# Tuning a nanobody against RaiA

The starting design is a 115-residue nanobody (VHH) that sits against a helical face of RaiA, a ribosome-associated translation inhibitor from an Acidobacteriota bacterium.

Target sequence: MTSGGGQPVRLNLTGRHVSISEELHALVEAQVERVDRIMKDSAVSARVVLDLEGGRHCVDVKVHAREDHILPGAAEAESWDASLHAAFDKVLHQAHTVKGKWESRNRRGAKAGAVPGKPPETATA

Starting nanobody: QVQLQESGGGLVQPGGSLRLSCAASGSDLDIYLMGWYRQPPGKQREWVATITSGGIAYYADSVKGRFAISRDNAKNTVYLQMNDLKPEDTAVYYCNAQSSFLPSWGQGTQVTVSS

This is the structural model for those sequences.
């Protein structure tokens, strides 16, 4: 099966008070793939900051999408799996909202040839 | 919760091959990530490979080129094809799945590589 031809989402991953192991990097990449799948090439890049503070696994995500939409997500949990999932779920919720706006705009464009019903009503009697 | 069942482990000679399977079932099958970990005798668990629901695979350096992870979404099953097995691959292999809840783990399947 051939993969779609879009460009991969560019990932910028930073660790604060935590080293990024191969496993942790793979977990982040898997979450970025979730975003890429939903947004179907509308996501351009993802900035992910991981911070381990007092046992709390803190994640801050910003996904840059087309038309300069920025989709933030942040979460804390007791494991990287849980905090990454929660942060990216917030991103995906916003991604669905943004897609809805694009699809609504496209529907208006597709109806450009349709004639509105009646002319504007004037103050004539 | 997701329940996981591993199979396919066994005894094999160096240079041999095995194929591990892990079937997922349960009431919540929104599984976006599946993977394999292993615990060699007397050592800590280590990551082996991970695959996304879209089929993108990641591997630990120690197994690249020898192991291949794949996934059958229709069966909710992940596979680990292990080729050119070496004694250092001897371990209990655990399947892992991630969904909307905390990660789920299988009970493990023993792989032993010895002459």
């Amino acid at each position: 099966m051939t993969s779609g031809g879009g460009q991969p989402v560019r990932l910028n991953l930073t660790g604060r008070h935590v080293s990024i192991s191969e496993e942790l990097h793979a977990l982040v990449e898997a979450q970025v793939e979730r975003v890429d799948r939903i947004m179907k090439d509308s996501a351009v890049s993802a900035r992910v900051v991981l911070d381990l503070e007092g046992g709390r696994h803190c994640v801050d995500v910003k996904v840059h999408a087309r038309e300069d939409h920025i989709l933030p997500g942040a979460a804390e949990a007791e494991s990287w799996d849980a905090s990454l999932h929660a942060a990216f779920d917030k991103v995906l919720h916003q991604a669905h909202t943004v897609k809805g706006k694009w699809e609504s705009r496209n529907r208006r464009g597709a109806k450009a040839g349709a004639v509105p019903g009646k002319p504007p009503e004037t103050a004539t009697a | 919760q997701v329940q996981l069942q591993e199979s396919g482990g066994g005894l094999v000679q160096p240079g041999g091959s095995l194929r591990l399977s892990c079937a997922a079932s349960g009431s919540d099958l929104d599984i976006y990530l599946m993977g394999w970990y292993r615990q060699p005798p007397g050592k800590q668990r280590e990551w082996v490979a991970t695959i996304t629901s879209g089929g993108i695979a990641y591997y630990a350096d120690s197994v690249k080129g020898r192991f291949a992870i794949s996934r059958d979404n229709a069966k909710n099953t992940v596979y680990l094809q292990m080729n050119d097995l070496k004694p250092e691959d001897t371990a209990v292999y655990y399947c892992n799945a991630q969904s909307s809840f905390l990660p789920s783990w299988g009970q493990g399947t023993q792989v032993t590589v010895s002459s």

Residues are numbered sequentially along each chain, without an antibody scheme. The structures and binding changes described here are computational predictions, not experimental observations.

The nanobody's framework residues Y37 and W47 meet the target around E22 and E23. In CDR2, T52 and Y58 follow the target helix from A26 to E33, and S53 hydrogen-bonds to target R37. In CDR1, Y32 rests on target R34 and H85, and L33 on target A30. In CDR3, S99 makes a backbone hydrogen bond with target H85.

## 1. Y32->W

How is predicted binding affected by Y32->W in CDR1? Very positively. Tryptophan keeps the contact with target R34 and trades H85 for A30 and Q31, so its larger ring may cover the helix better. The binder's Q98 gains a hydrogen bond to target H85, while its L33 leaves target A30. This variant becomes the current lead.

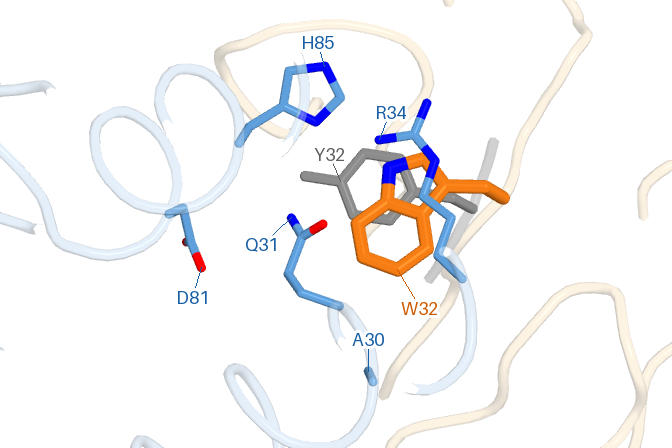
Y32->W, with the old side chain in gray, the new one in orange, and target A30, Q31, R34, D81 and H85 in blue. Throughout, dashed lines are the polar contacts of just the one model drawn; the description keeps to bonds found in a majority of the models.

## 2. S53->T and S100->T

Do S53->T in CDR2 and S100->T in CDR3 damage binding? They do; predicted binding suffers badly. The serines only graze target R37 and H85, respectively, yet the variant cannot be placed reliably. The added methyl groups may be hard to accommodate, but neither mutation can be singled out.

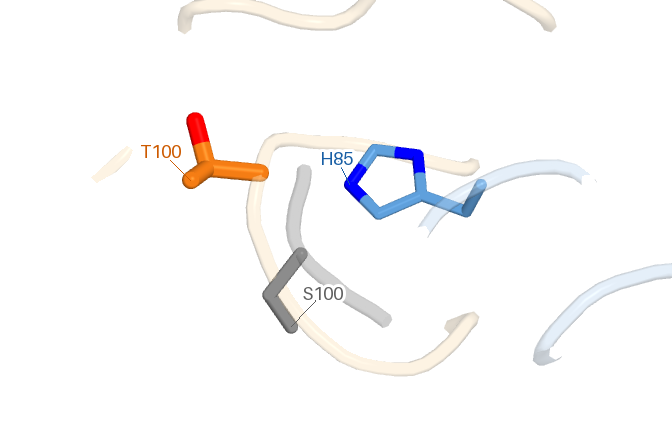
S100->T, shown with target H85.

## 3. I56->K

Is predicted binding worse or better with I56->K in CDR2? Worse. Isoleucine lies against target E33, whereas lysine forms a salt bridge with target E29. The nanobody shifts, gaining contacts through its D30 and L33 but losing some through W47, Y58 and D61. In this setting, the rearrangement seems to cost more than it returns.

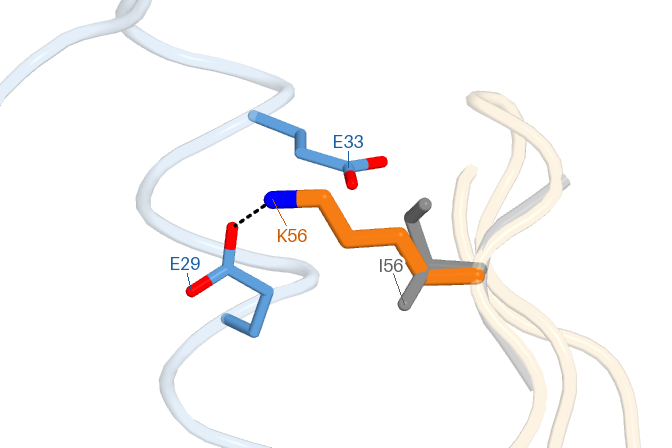
I56->K near target E29 and E33, with the old binder laid onto the new pose.

## 4. Y58->F

Might the Y58->F variant be expected to bind more poorly? Yes, poorer binding is expected. Without its hydroxyl, this CDR2 ring stays on target A26 and E29 but exchanges A30 for H25. The binder's L33 regains target A30, while its Q98 loses the hydrogen bond to target H85, which may contribute to the decline.

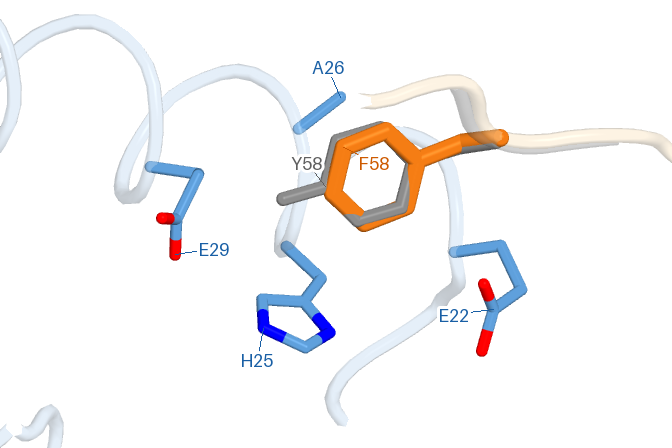
Y58->F near target E22, H25, A26 and E29, with the old binder laid onto the new pose.

## 5. W32->D and S100->G

Is the variant with W32->D and S100->G worth pursuing? No, it is predicted to bind far worse. It gives up the ring covering target A30, Q31 and R34, along with a serine brushing H85. No dependable pose emerges to show which loss matters.

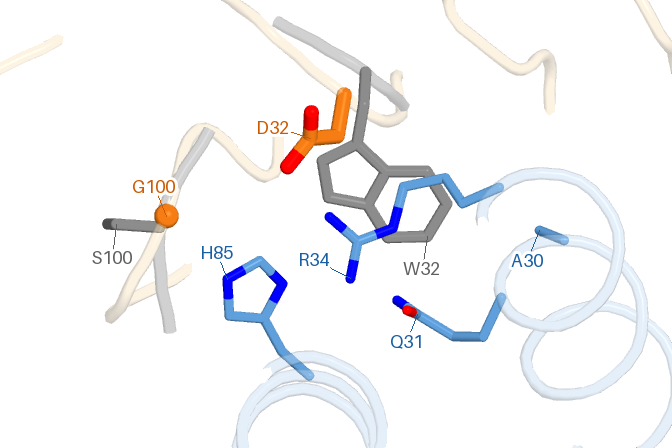
W32->D and S100->G, shown with target A30, Q31, R34 and H85.

## 6. S100->Y

How does S100->Y affect modelled binding? Very negatively. A small CDR3 residue at the edge of target H85 becomes a bulky aromatic, and the nanobody no longer settles convincingly. A large, rigid ring may not fit here.

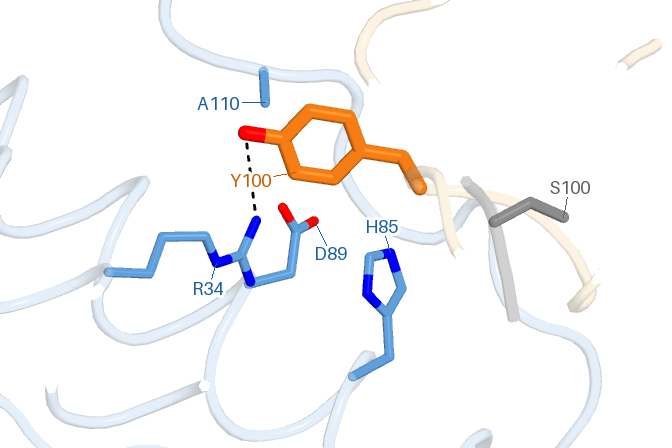
S100->Y, shown with target R34, H85, D89 and A110.

## 7. Y58->L

Does Y58->L harm binding? It does; computed binding falls sharply. Tyrosine spreads over target A26, E29 and A30, while leucine yields no trustworthy pose. This patch, with its small alanines, may suit a flat ring better than a branched chain.

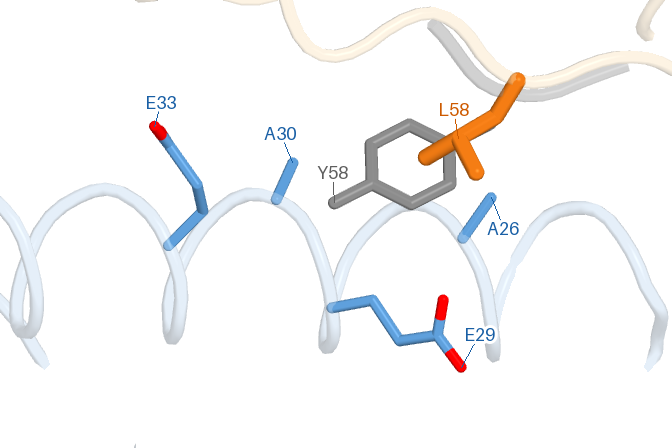
Y58->L near target A26, E29, A30 and E33, with the variant laid onto the earlier pose.

## 8. W32->D, Q98->R and P103->E

Is predicted binding worse or better with W32->D, Q98->R and P103->E? Worse. Aspartate replaces the tryptophan's packing with a salt bridge to target R37. In CDR3, R98 trades a hydrogen bond to target H85 for contact with L27 and a salt bridge to D81, while position 103 makes no lasting contact either way.

The pose shifts, and the binder's L33 gains packing as its W47, T52 and Y58 lose some. New salt bridges do not guarantee a better prediction.

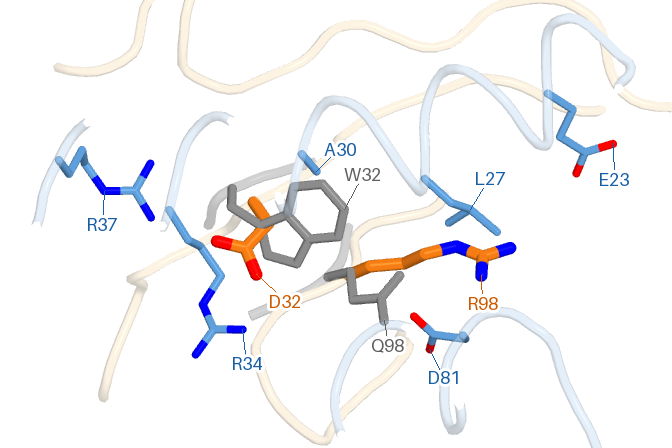
W32->D and Q98->R near target L27, R34, R37 and D81, with the old binder laid onto the new pose.

## 9. D30->I, G54->K and Y58->F

Might D30->I, G54->K and Y58->F together weaken binding? No; the variant is predicted to bind better. In CDR1, I30 leans on target R37, where aspartate had no stable contact. In CDR2, glycine only skimmed the helix, but K54 lies against target E33, makes a backbone hydrogen bond with it and forms a salt bridge with D36. The binder's F58 leaves target A30 and covers E22, H25, A26 and E29.

The pose shifts, placing the binder's W32 over target E33, R34 and R37. Since Y58->F alone is unfavorable, the gain plausibly comes from the other mutations or from the combination. All three enter the current lead.

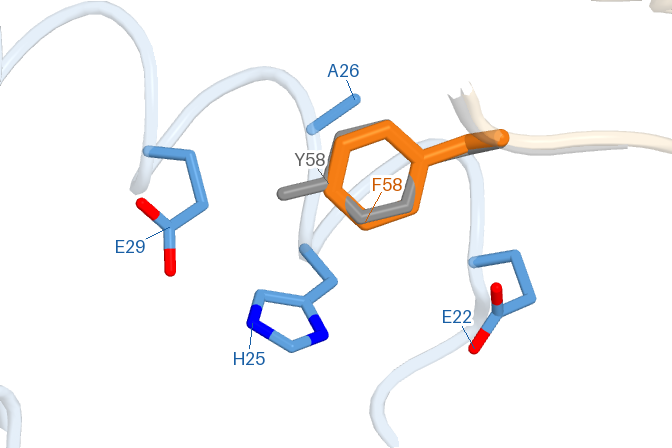
Y58->F beside target E22, H25, A26 and E29, with the old binder laid onto the new pose.

## 10. W32->D, F101->R and P103->I

Is combining W32->D, F101->R and P103->I worthwhile? No, predicted binding is much worse. The binder's D32 keeps target R34 and forms a salt bridge with R37, but loses E33. In CDR3, R101 keeps target H85 but loses A82, and position 103 still only grazes target D81. Replacing two aromatics with charged residues may sacrifice too much packing.

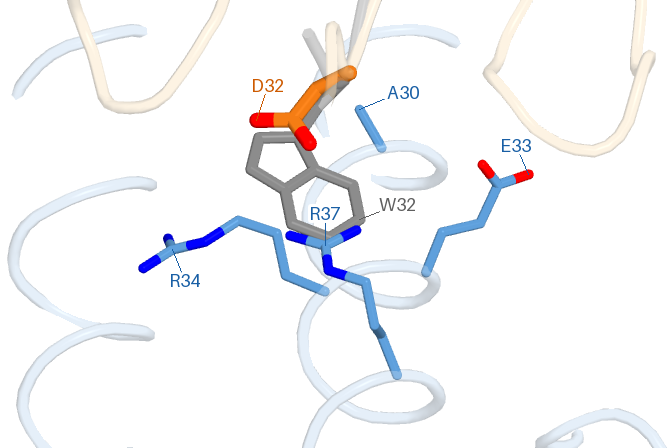
W32->D, shown with target A30, E33, R34 and R37.

## 11. T52->P, S100->L and F101->L

How is predicted binding affected by T52->P, S100->L and F101->L? Very negatively, and the pose becomes uncertain. Proline cannot reproduce threonine's hydrogen bond to target E33 and may distort CDR2. The leucines replace a light touch on target H85 and a ring against A82 and H85. Any of these changes could contribute.

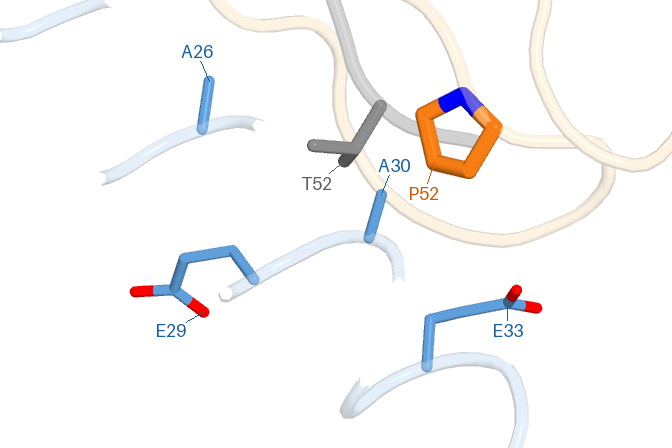
T52->P, shown with target A26, E29, A30 and E33.

## 12. S100->L

Does S100->L alone damage binding? It doesn't; predicted binding is stable. The faint contact with target H85 disappears at little cost, which points to the other mutations, or the combination, in the previous variant. The current lead keeps its serine.

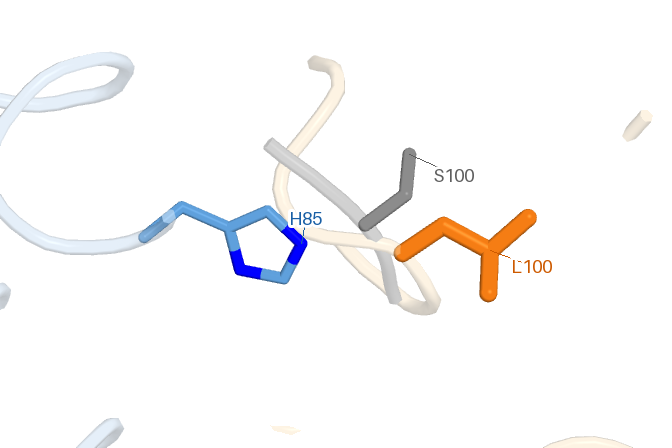
S100->L, shown with target H85.

## 13. T52->N and S53->K

Is modelled binding worse or better with T52->N and S53->K? Far worse, with no reliable placement. Both original residues hydrogen-bond to target E33. Although lysine complements that glutamate's charge, the replacements probably disturb the close fit of the short hydroxyl side chains.

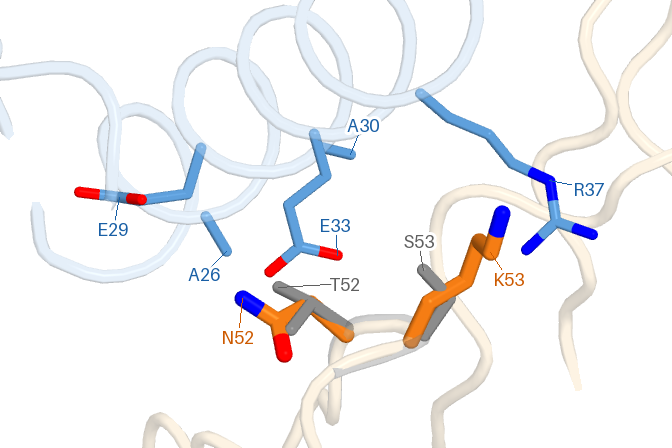
T52->N and S53->K near target E29, E33 and R37, with the variant laid onto the earlier pose.

## 14. S53->Y and I56->K

Might the variant with S53->Y and I56->K bind more poorly? No; better binding is expected. Tyrosine loses serine's side-chain hydrogen bond to target E33 but keeps the backbone one. Where isoleucine hardly reached target E29 and E33, lysine lies along E29 and forms a salt bridge with it.

Unlike in variant 3, that bridge comes without a shift in pose, which may explain the difference, though the tyrosine could also help. Both mutations join the current lead.

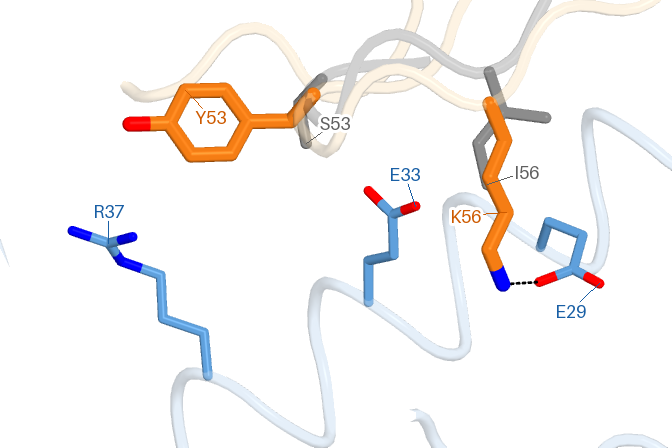
S53->Y and I56->K, shown with target E29, E33 and R37.

## 15. Y53->G and F58->I

Is the variant with Y53->G and F58->I worth pursuing? No, it is predicted to bind far worse and finds no convincing pose. Glycine may loosen the backbone that bonds to target E33, while isoleucine removes the ring covering target E22, H25, A26 and E29. This echoes Y58->L, although the two effects cannot be separated here.

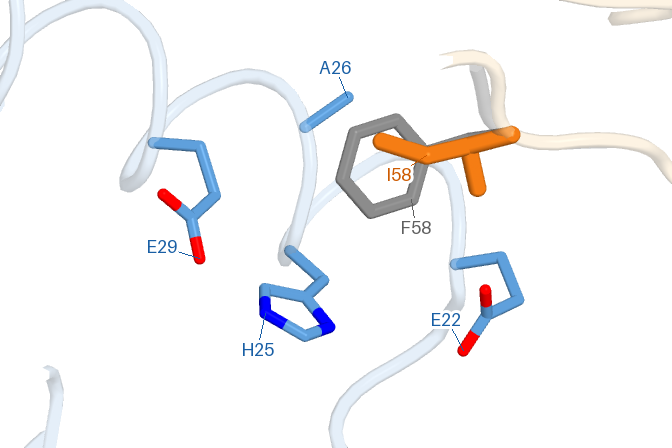
F58->I near target E22, H25, A26 and E29, with the variant laid onto the earlier pose.

## 16. I30->L and Y53->K

How do I30->L and Y53->K affect computed binding? Negatively. Leucine still rests on target R37, and lysine preserves the backbone hydrogen bond to target E33. The contacts do not explain the decline.

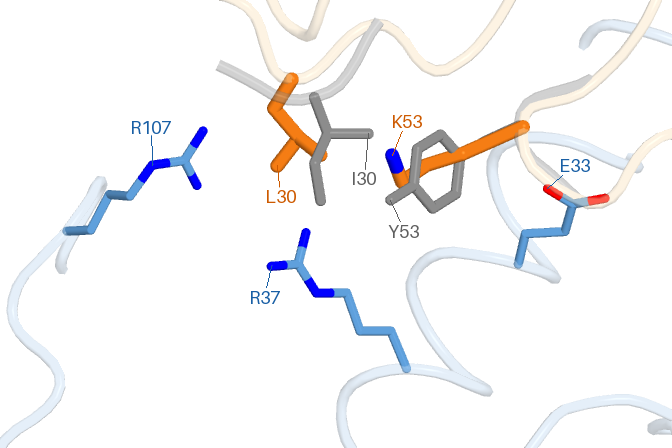
I30->L and Y53->K with target E33, R37 and R107, the old binder laid onto the new pose.

## 17. F58->W

Does F58->W damage binding? It does; predicted binding suffers. The larger ring retains target E22, A26 and E29 but loses H25, and a new salt bridge from the binder's K64 to target E22 does not compensate. Phenylalanine seems the closer fit.

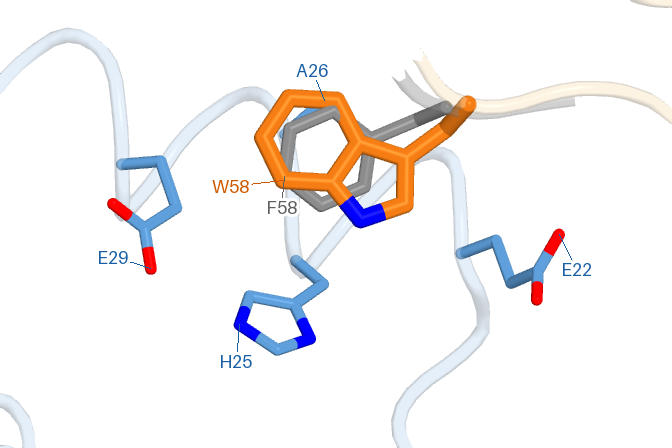
F58->W, shown with target E22, H25, A26 and E29.

## 18. I30->T, T52->I and Y53->K

Is predicted binding worse or better with I30->T, T52->I and Y53->K? Worse. The binder's T30 loses hold of target R37, and its I52 touches target E29 and A30 instead of hydrogen-bonding to E33. Its K53 keeps the backbone bond but brings a positive charge near target R37. The binder's L33 and K56 also lose packing, so several costs may add up.

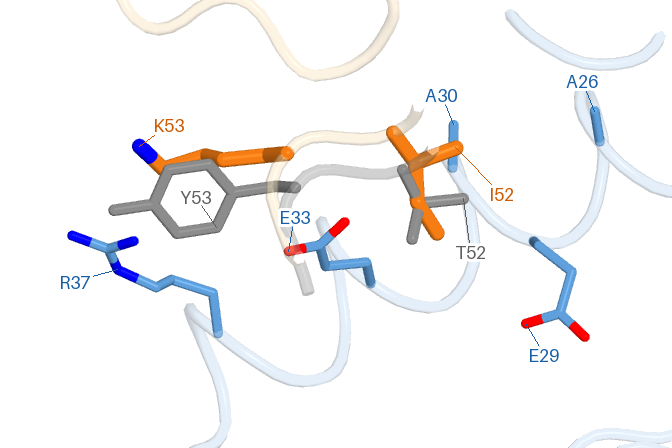
T52->I and Y53->K, shown with target A26, E29, A30, E33 and R37.

## 19. W32->D

Might W32->D alone be expected to weaken binding? No; predicted binding is similar. Aspartate leaves target E33, stays against R34 and forms a salt bridge with R37. As the pose shifts, the binder's T52 gains target A30 and its T50 loses target A26. Charge pairing appears to offset the lost ring here, but the current lead keeps tryptophan.

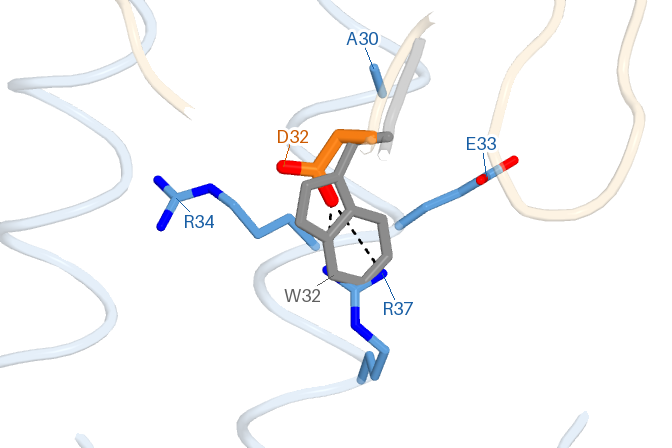
W32->D beside target A30, E33, R34 and R37.

## The best design and what RaiA wants

Variant 14 is the best overall, carrying D30->I, Y32->W, S53->Y, G54->K, I56->K and Y58->F. Its interface is confidently modelled, and it is predicted to bind far better than the starting design.

Final sequence: QVQLQESGGGLVQPGGSLRLSCAASGSDLIIWLMGWYRQPPGKQREWVATITYKGKAFYADSVKGRFAISRDNAKNTVYLQMNDLKPEDTAVYYCNAQSSFLPSWGQGTQVTVSS

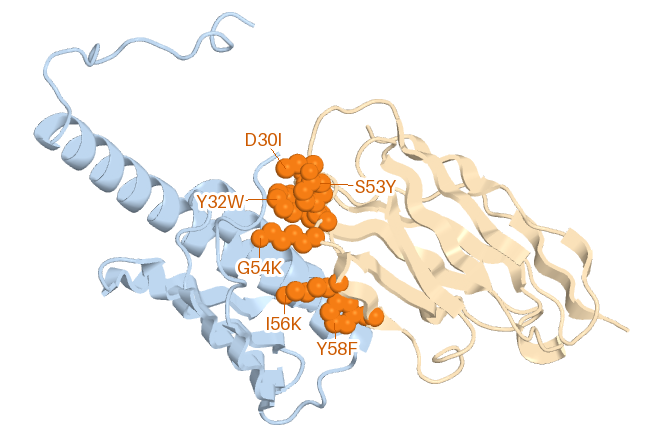
The final complex, with the target in pale blue, the binder in pale orange and the side chains that differ from the start as orange spheres.

The predictions favor a binder that matches the changing charge along the target helix. At the acidic end, binder Y37 and W47 cover target E22 and E23. Further along, they favor a short hydrogen-bonding threonine at binder position 52, backbone bonds from 53 and 54 to target E33, and lysines at 54 and 56 facing target D36 and E29. Both lysines arrive alongside other mutations, and K56 alone is unfavorable in an earlier lead, so context matters.

Near the basic target residues R34 and R37, the predictions favor isoleucine at binder position 30 and tryptophan at 32, where aspartate does about as well in the final design. The patch around target A26 suits the binder's hydrophobic L33 and a single aromatic ring at 58. On a neighboring helix, target D81 takes a hydrogen bond from binder Q98.

In the binder, the predictions discourage branched aliphatic residues or tryptophan at 58, and tyrosine at 100. Replacing T52 or F101 also looks risky, though neither is changed alone. Above all, they favor salt bridges that leave the surrounding packing and hydrogen bonds largely intact.